Researcher: Which surface does this antibody Fv cover on its target, the DNA protection during starvation protein from Bacillota?

Target: MKNVQEVNKYLANLAIWNVKLHNLHFNVVGSQFVPTHEYLESVYDNAFEYYDAVAELLKMKGEEPVVRVSEYLKIASIEELDGRNFSVKEVYEILQGDFKLMSDLALAIRSAADEEDNFALVSLMEDHLAYYEKQLWFLRASLA

Starting design: VH: EVQLVQSGAEVKKPGASVKVSCKASGYGSNSLVVHWVRQAPGQGLEWMGRIVTNNGITNYAQKFQGRVTMTRDTSISTAYMELSRLRSDDTAVYYCARYNGLYWGQGTLVTVSS VL: QSVLTQPPSVSEAPRQRVTISCSGSSSNKVLGSVHWYQQLPGKAPKLLIYYNDLRAAGVSDRFSGSKSGTSASLAISGLQSEDEADYYCAALDTSGPDIVFGGGTKLTVL

Predicted structure:
Amino acid sequence: MKNVQEVNKYLANLAIWNVKLHNLHFNVVGSQFVPTHEYLESVYDNAFEYYDAVAELLKMKGEEPVVRVSEYLKIASIEELDGRNFSVKEVYEILQGDFKLMSDLALAIRSAADEEDNFALVSLMEDHLAYYEKQLWFLRASLA
Amino acid sequence: EVQLVQSGAEVKKPGASVKVSCKASGYGSNSLVVHWVRQAPGQGLEWMGRIVTNNGITNYAQKFQGRVTMTRDTSISTAYMELSRLRSDDTAVYYCARYNGLYWGQGTLVTVSS
Amino acid sequence: QSVLTQPPSVSEAPRQRVTISCSGSSSNKVLGSVHWYQQLPGKAPKLLIYYNDLRAAGVSDRFSGSKSGTSASLAISGLQSEDEADYYCAALDTSGPDIVFGGGTKLTVL
Repeated sequence: MKNVQEVNKYLANLAIWNVKLHNLHFNVVGSQFVPTHEYLESVYDNAFEYYDAVAELLKMKGEEPVVRVSEYLKIASIEELDGRNFSVKEVYEILQGDFKLMSDLALAIRSAADEEDNFALVSLMEDHLAYYEKQLWFLRASLA
Repeated sequence: EVQLVQSGAEVKKPGASVKVSCKASGYGSNSLVVHWVRQAPGQGLEWMGRIVTNNGITNYAQKFQGRVTMTRDTSISTAYMELSRLRSDDTAVYYCARYNGLYWGQGTLVTVSS
Repeated sequence: QSVLTQPPSVSEAPRQRVTISCSGSSSNKVLGSVHWYQQLPGKAPKLLIYYNDLRAAGVSDRFSGSKSGTSASLAISGLQSEDEADYYCAALDTSGPDIVFGGGTKLTVL
């Protein structure tokens, strides 16, 4: 495959993002705490499932996934945040950015996979793209 | 509100080094990533690299690899960018930025001349 | 993607709409997420749009962003003389943590 670097960046993002989502999950405050706390759990659970599926797809294609946190920190573009209280509105705005970042990267991976007839990777990225689009809709509606 | 304050302008000779500081202050600053961007006179913006302030991990643009060093001192909320073996074409305003560029420092003019 | 292309300049009359494009060096290459910055003369850049189409706090709704897979656009409606500035796109690299800036576009309001 020609886009192993892009896929490993996406893998690194999923790993770093899982920790970032837990930070938001622990530290969100406000009147909508419970539903936001639970929503964040659903998102980091999903990110972990995606992490596993992406790494396994690399293995299925005879490629090597990056597996060290130290390397994830060097290649990921998801930006970590320090621990603090976050309002529900702040959390939703942070998630909008993160979902768009992940969606743009998934689209780039899908495009390169399509050029190589790597339809397993195309199919996986299309599932991820659909999930990100749905979450972005939820966030737009929640911030309206 | 976050405020980024950079060190003052510098004049350097070719072959020297310069170290620019960027101090963050203000309530609500939580971005751990500091980006460094420069702008030569009459030219566009050029990304130099980034540092993650809590762990010191850096990534440098290939053009600057081997000449740039980014560091931080978390005790005073300050990031640093050092550029070595200066050339006349390193004359530029050097900026620090956080939060995808929501907050920018005021810029530091570095002039490299003989 | 190592280079982002913007037109060097654009101009349009007051109260009109202008669009500034941003594209990669390869027309087939999907861009990473795109941010847009305004730079007034002698000032630091100011964030207008982040992650393709999200407007930064305090930015007028006359500014909007969009992205297809391979290109991005900044649109400014209801042009005003204070919109005269340099405008830069920046894209997140899809293979690493690098950010790539476009060359900038000088906007003139005639």

Modeller: It covers a loop and the neighbouring helices. The heavy chain (HC) lies along the target's stretch from Leu73 to Arg84. The light chain (LC) covers the helix face from Gln96 to Ala108 and reaches Glu6 and Lys9. Numbering is sequential along each chain. All structures and binding effects here are computed, and none is measured.

Researcher: What happens in a round with HC Ile57 to Asp and LC Ser33 to Tyr?

Modeller: Predicted affinity falls sharply. Ile57, in CDR-H2, rests against the target's Leu73 and Lys74, while Ser33, in CDR-L1, hydrogen bonds to its Asp104. The variant has no reliable pose. Burying a charge or crowding a small polar site could each be responsible.

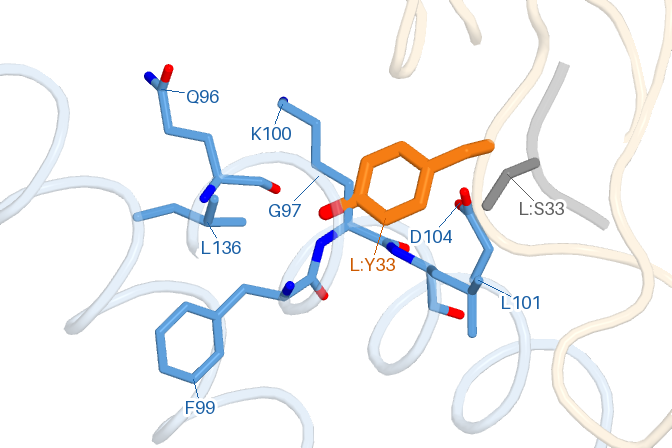
LC Ser33 to Tyr, overlaid on the parent pose near the target's Lys100, Leu101 and Asp104, with the old side chain gray, the new one orange and target residues blue. Dashes in these pictures mark polar contacts in a single prediction; the text counts only contacts that most of the models share.

Researcher: And LC Gly96 to Trp with LC Pro97 to Leu?

Modeller: The pair is predicted to bind far worse. In CDR-L3, the Gly96 backbone hydrogen bonds to the target's Lys9, and Pro97 grazes its Lys74, Ile75 and Ala76. The variant cannot be placed with confidence, perhaps because larger side chains reshape this loop.

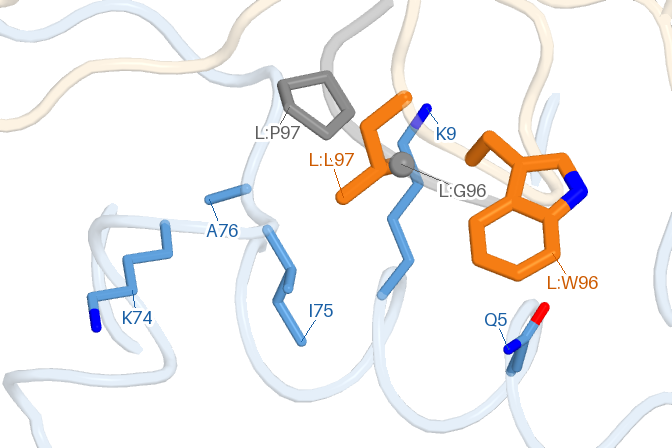
LC Gly96 to Trp and Pro97 to Leu, overlaid on the parent pose beside the target's Lys9 and Ile75.

Researcher: What about HC Asn30 to Asp with LC Gly96 to Ser?

Modeller: Predicted affinity rises, and this becomes the parent sequence. In CDR-H1, Asp30 keeps the backbone hydrogen bond with the target's Asp82 and turns a hydrogen bond to its Arg84 into a salt bridge. Ser96 preserves the backbone bond to the target's Lys9. The charge pairing is a plausible cause, though neither mutation is tested alone.

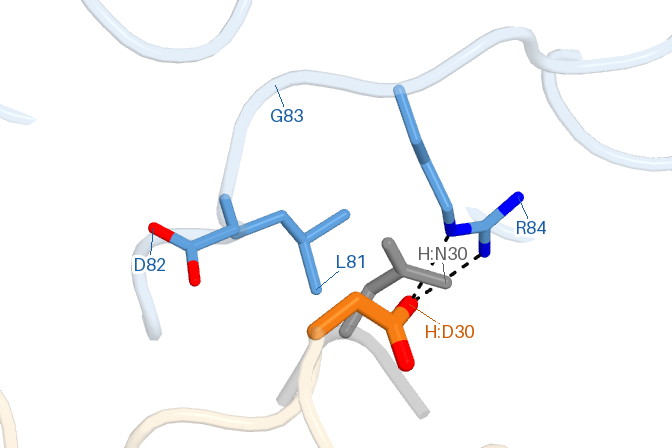
HC Asn30 to Asp beside the target's Asp82 and Arg84.

Researcher: How do HC Val34 to Thr and LC Asn52 to His fare?

Modeller: They bring a large fall in predicted affinity. Neither residue at HC 34 holds a steady contact. In CDR-L2, Asn52 hydrogen bonds to the target's Asp104, whereas His only brushes that residue and Lys100. LC Lys67 also stops packing against Asp104, though LC Ser95 gains contact with the target's Gln5. Disruption around Asp104 may explain it, but Thr34 could contribute indirectly.

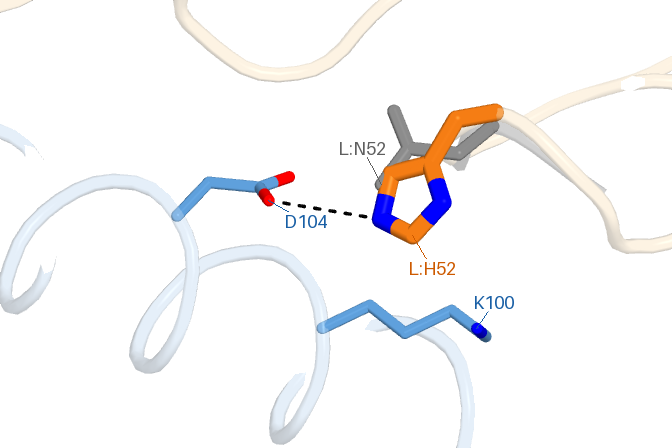
LC Asn52 to His near the target's Lys100 and Asp104.

Researcher: Take HC Asp30 to Val with LC Tyr51 to Glu.

Modeller: That variant is predicted to bind much worse. Val30 loses the target's Asp82 and Arg84, although HC Ser29 picks up Arg84 and HC Ser31 bonds to the target's Glu79. In CDR-L2, Tyr51 lies over the target's Gly97, Lys100 and Leu101. Glu gives up Leu101 and brings negative charge close to Asp104, which again loses its packing with LC Lys67. Either mutation could be costly.

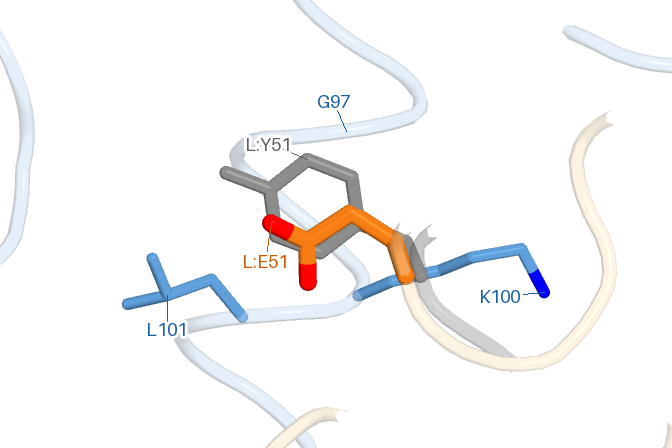
LC Tyr51 to Glu beside the target's Gly97, Lys100 and Leu101.

Researcher: What does LC Lys29 to Leu do?

Modeller: Predicted affinity drops steeply. Lys29, in CDR-L1, only skims the target's Glu6, and Leu makes no steady contact. Yet the pose shifts, removing the packing of HC Asp30 on the target's Arg84 and of LC Lys67 on its Asp104. The positive charge may help orient the binder, but so faint a contact explains little.

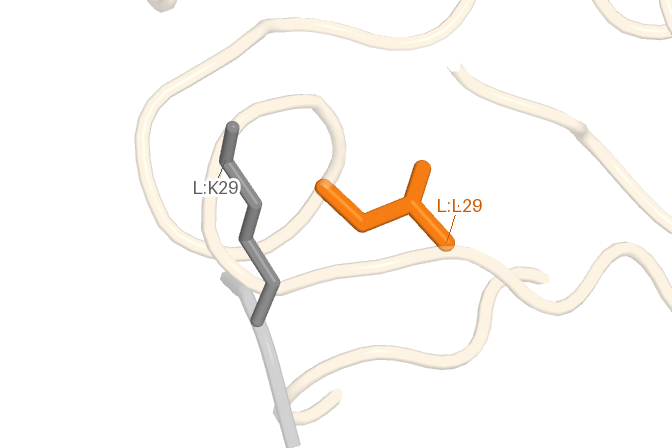
LC Lys29 to Leu, with the old binder overlaid on the new pose and no target residue close enough to draw.

Researcher: And LC Ser33 to Ile with LC Tyr51 to Leu?

Modeller: Predicted binding is far worse, with no dependable pose. Ile cannot make the serine's hydrogen bond to the target's Asp104, and Leu lacks the flat ring that covers its Gly97, Lys100 and Leu101. Their effects cannot be separated.

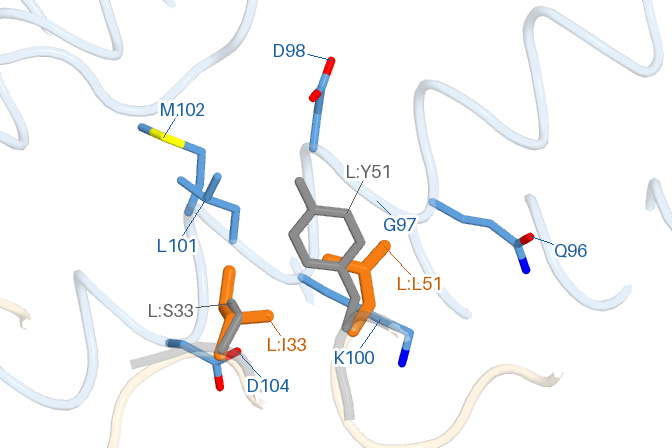
LC Ser33 to Ile and Tyr51 to Leu, overlaid on the parent pose near the target's Gly97, Lys100 and Asp104.

Researcher: What comes of HC Gly101 to Leu?

Modeller: It is predicted to bind better and joins the parent sequence. This CDR-H3 position has no steady target contact before or after. Instead, hydrogen bonds appear elsewhere: HC Leu32 backbone to the target's Glu80 backbone, HC Arg50 to its Leu73 backbone, and HC Tyr99 to its Lys20. Replacing a flexible glycine may settle the loop and its neighbours.

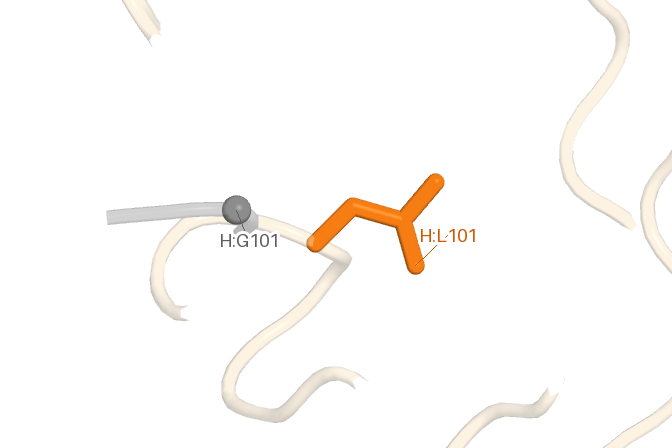
HC Gly101 to Leu, with no target residue close enough to draw.

Researcher: How about HC Ser29 to Gly?

Modeller: Predicted affinity is essentially unchanged, so the parent sequence stays. Neither residue at this CDR-H1 position engages the target steadily, leaving little to lose.

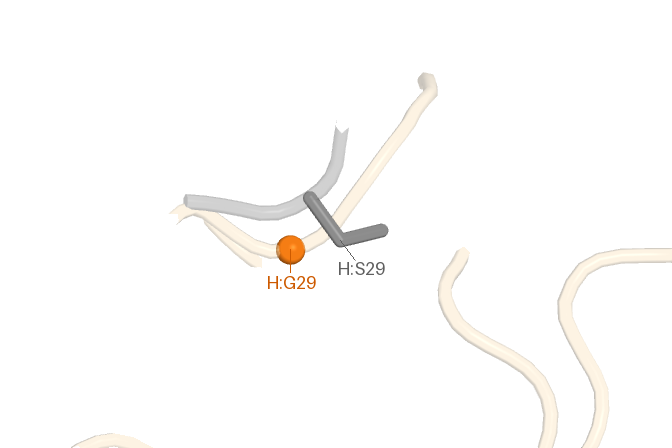
HC Ser29 to Gly, with no target residue within drawing range.

Researcher: And HC Ser29 to Gly together with LC Val30 to His?

Modeller: The prediction stays about level, and neither mutation is kept. Gly29 still makes no steady contact. In CDR-L1, His30 retains the valine's packing on the target's Leu107 and Ala108 and adds contact and a hydrogen bond with its Ser111. The new bond may merely repay the cost of stripping water from polar groups.

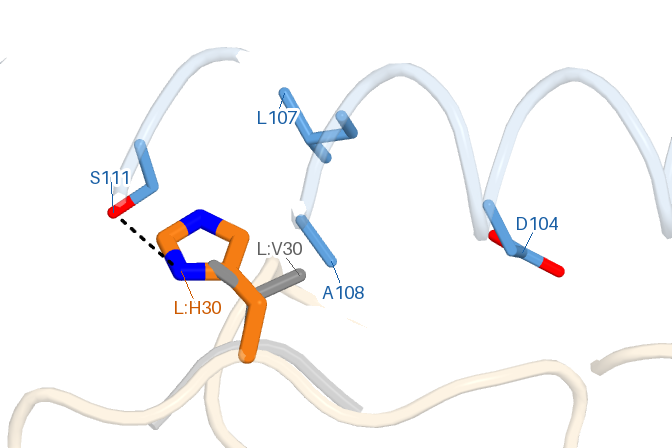
LC Val30 to His beside the target's Leu107, Ala108 and Ser111.

Researcher: What about HC Asp30 to Ala with LC Tyr51 to Glu?

Modeller: Predicted affinity falls a long way. Ala30 keeps the backbone bond to the target's Asp82 and touches its Arg84, but cannot form the salt bridge. Glu51 again loses the target's Leu101 and sits near its Asp104. HC Tyr99 lets go of the target's Lys20 and stops packing on Glu79, and LC Lys67 stops packing on Asp104. Charge repulsion and the missing bridge could both matter.

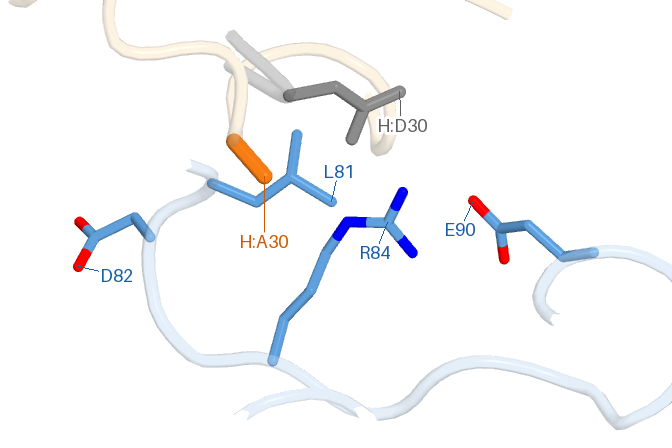
HC Asp30 to Ala near the target's Asp82 and Arg84.

Researcher: What does LC Pro97 to Ala do?

Modeller: It is predicted to bind far worse. Pro97 now sits against the target's Ile75, whereas Ala only grazes its Lys9 and Ser77. LC Ser33 and Tyr51 gain backbone bonds to the target's Asp104 and Lys100, but HC Leu32 and Arg50 lose their bonds to its backbone at Glu80, Leu73 and Ala76. Proline's rigid ring probably shapes CDR-L3 so that both chains fit together on the target.

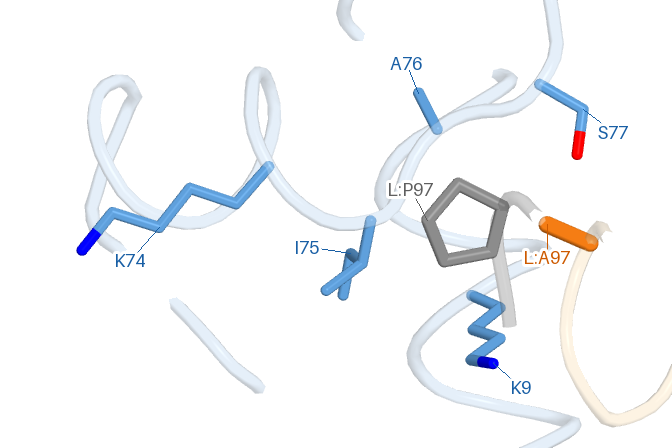
LC Pro97 to Ala near the target's Lys9, Ile75 and Ser77.

Researcher: And HC Arg50 to Ser?

Modeller: Predicted affinity falls, though less steeply. Arg50 reaches from CDR-H2 to hydrogen bond with the target's backbone at Leu73 and Ala76, and Ser seems too short to do so. HC Tyr99 also loses its bond to the target's Lys20 and its packing on Glu79, while LC Pro97 comes off Ile75.

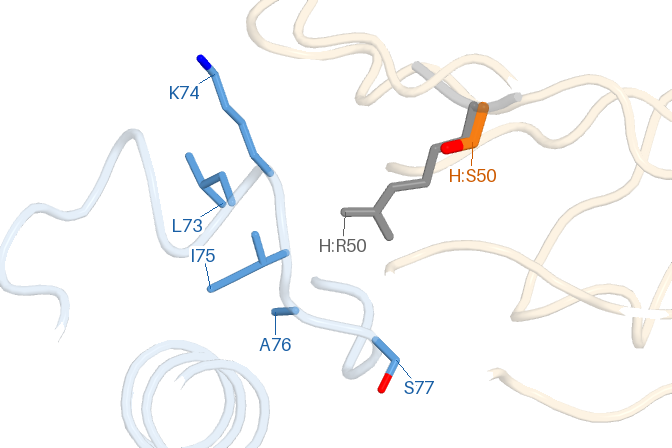
HC Arg50 to Ser beside the target's Leu73 and Ala76.

Researcher: How do LC Gly32 to Asn and LC Ser96 to Thr fare?

Modeller: The predicted loss of affinity is large. Gly32, in CDR-L1, lightly touches the target's Asp104, and the Ser96 backbone bonds to its Lys9. No trustworthy pose emerges, so crowding at either site is only a guess.

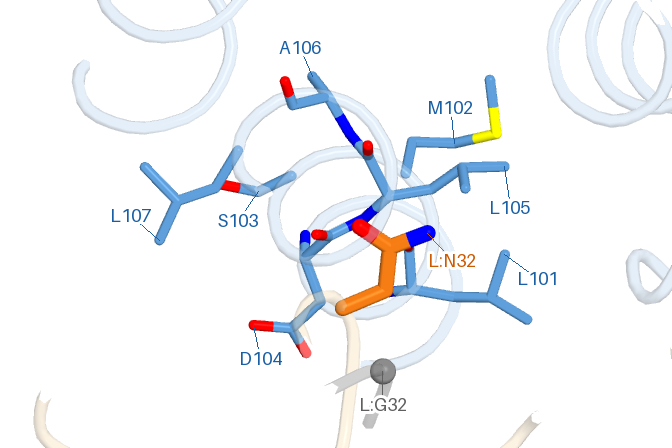
LC Gly32 to Asn, overlaid on the parent pose near the target's Asp104 and Leu107.

Researcher: What about LC Ser33 to Ile with LC Tyr51 to Glu?

Modeller: This combination is predicted to bind much worse, and its pose is uncertain. It removes the hydroxyl that bonds to the target's Asp104 and the ring covering its Leu101, while probably adding negative charge near Asp104.

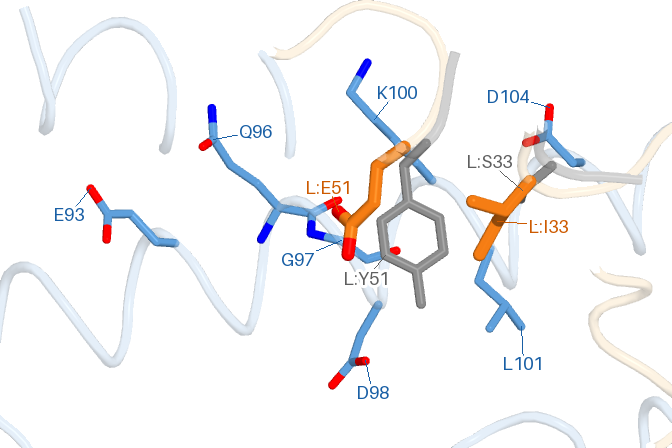
LC Ser33 to Ile and Tyr51 to Glu, overlaid on the parent pose near the target's Lys100, Leu101 and Asp104.

Researcher: Which design comes out best overall?

Modeller: The one carrying HC Asn30 to Asp, HC Gly101 to Leu and LC Gly96 to Ser. It is predicted to bind far better than the start, with a confidently modelled interface.

Final design: VH: EVQLVQSGAEVKKPGASVKVSCKASGYGSDSLVVHWVRQAPGQGLEWMGRIVTNNGITNYAQKFQGRVTMTRDTSISTAYMELSRLRSDDTAVYYCARYNLLYWGQGTLVTVSS VL: QSVLTQPPSVSEAPRQRVTISCSGSSSNKVLGSVHWYQQLPGKAPKLLIYYNDLRAAGVSDRFSGSKSGTSASLAISGLQSEDEADYYCAALDTSSPDIVFGGGTKLTVL

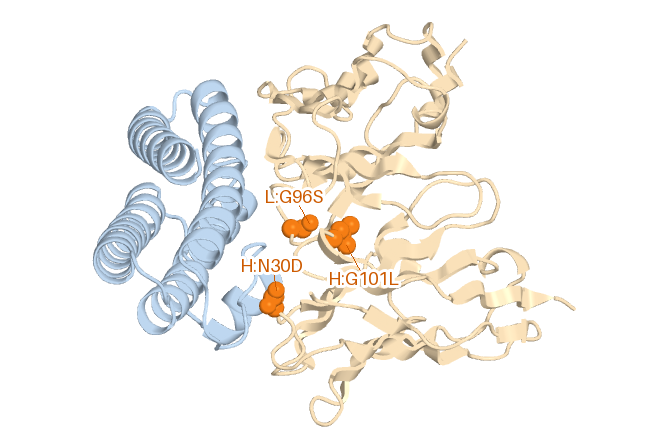
The final complex, with the target pale blue, the binder pale orange and the side chains that differ from the start as orange spheres.

Researcher: So what does this target want from a binder?

Modeller: Along the target's loop, the predictions favor an acidic HC Asp30 opposite Arg84 and a long hydrogen bond donor, HC Arg50, reaching the backbone of Leu73 and Ala76. HC Ser31, His35, Tyr99 and Asn100 surround the target's Glu79, while hydrophobic HC Leu32 and Ile57 cover Leu81 and Leu73. Behind the contacts, leucine is preferred to glycine at HC 101.

On the helix face, they favor LC Ser33, Asn52 and Lys67 as polar or positive partners for the target's Asp104, LC Asp53 opposite its Lys100, and aromatic LC Tyr51 over its Gly97 and Leu101. LC Lys29 and Pro97 are worth keeping despite their modest contacts.

They disfavor negative charge or extra bulk near the target's Asp104, and anything larger than serine at LC 96, although that evidence comes from paired mutations. HC 29 and LC 30 tolerate the changes tried, without predicted gain.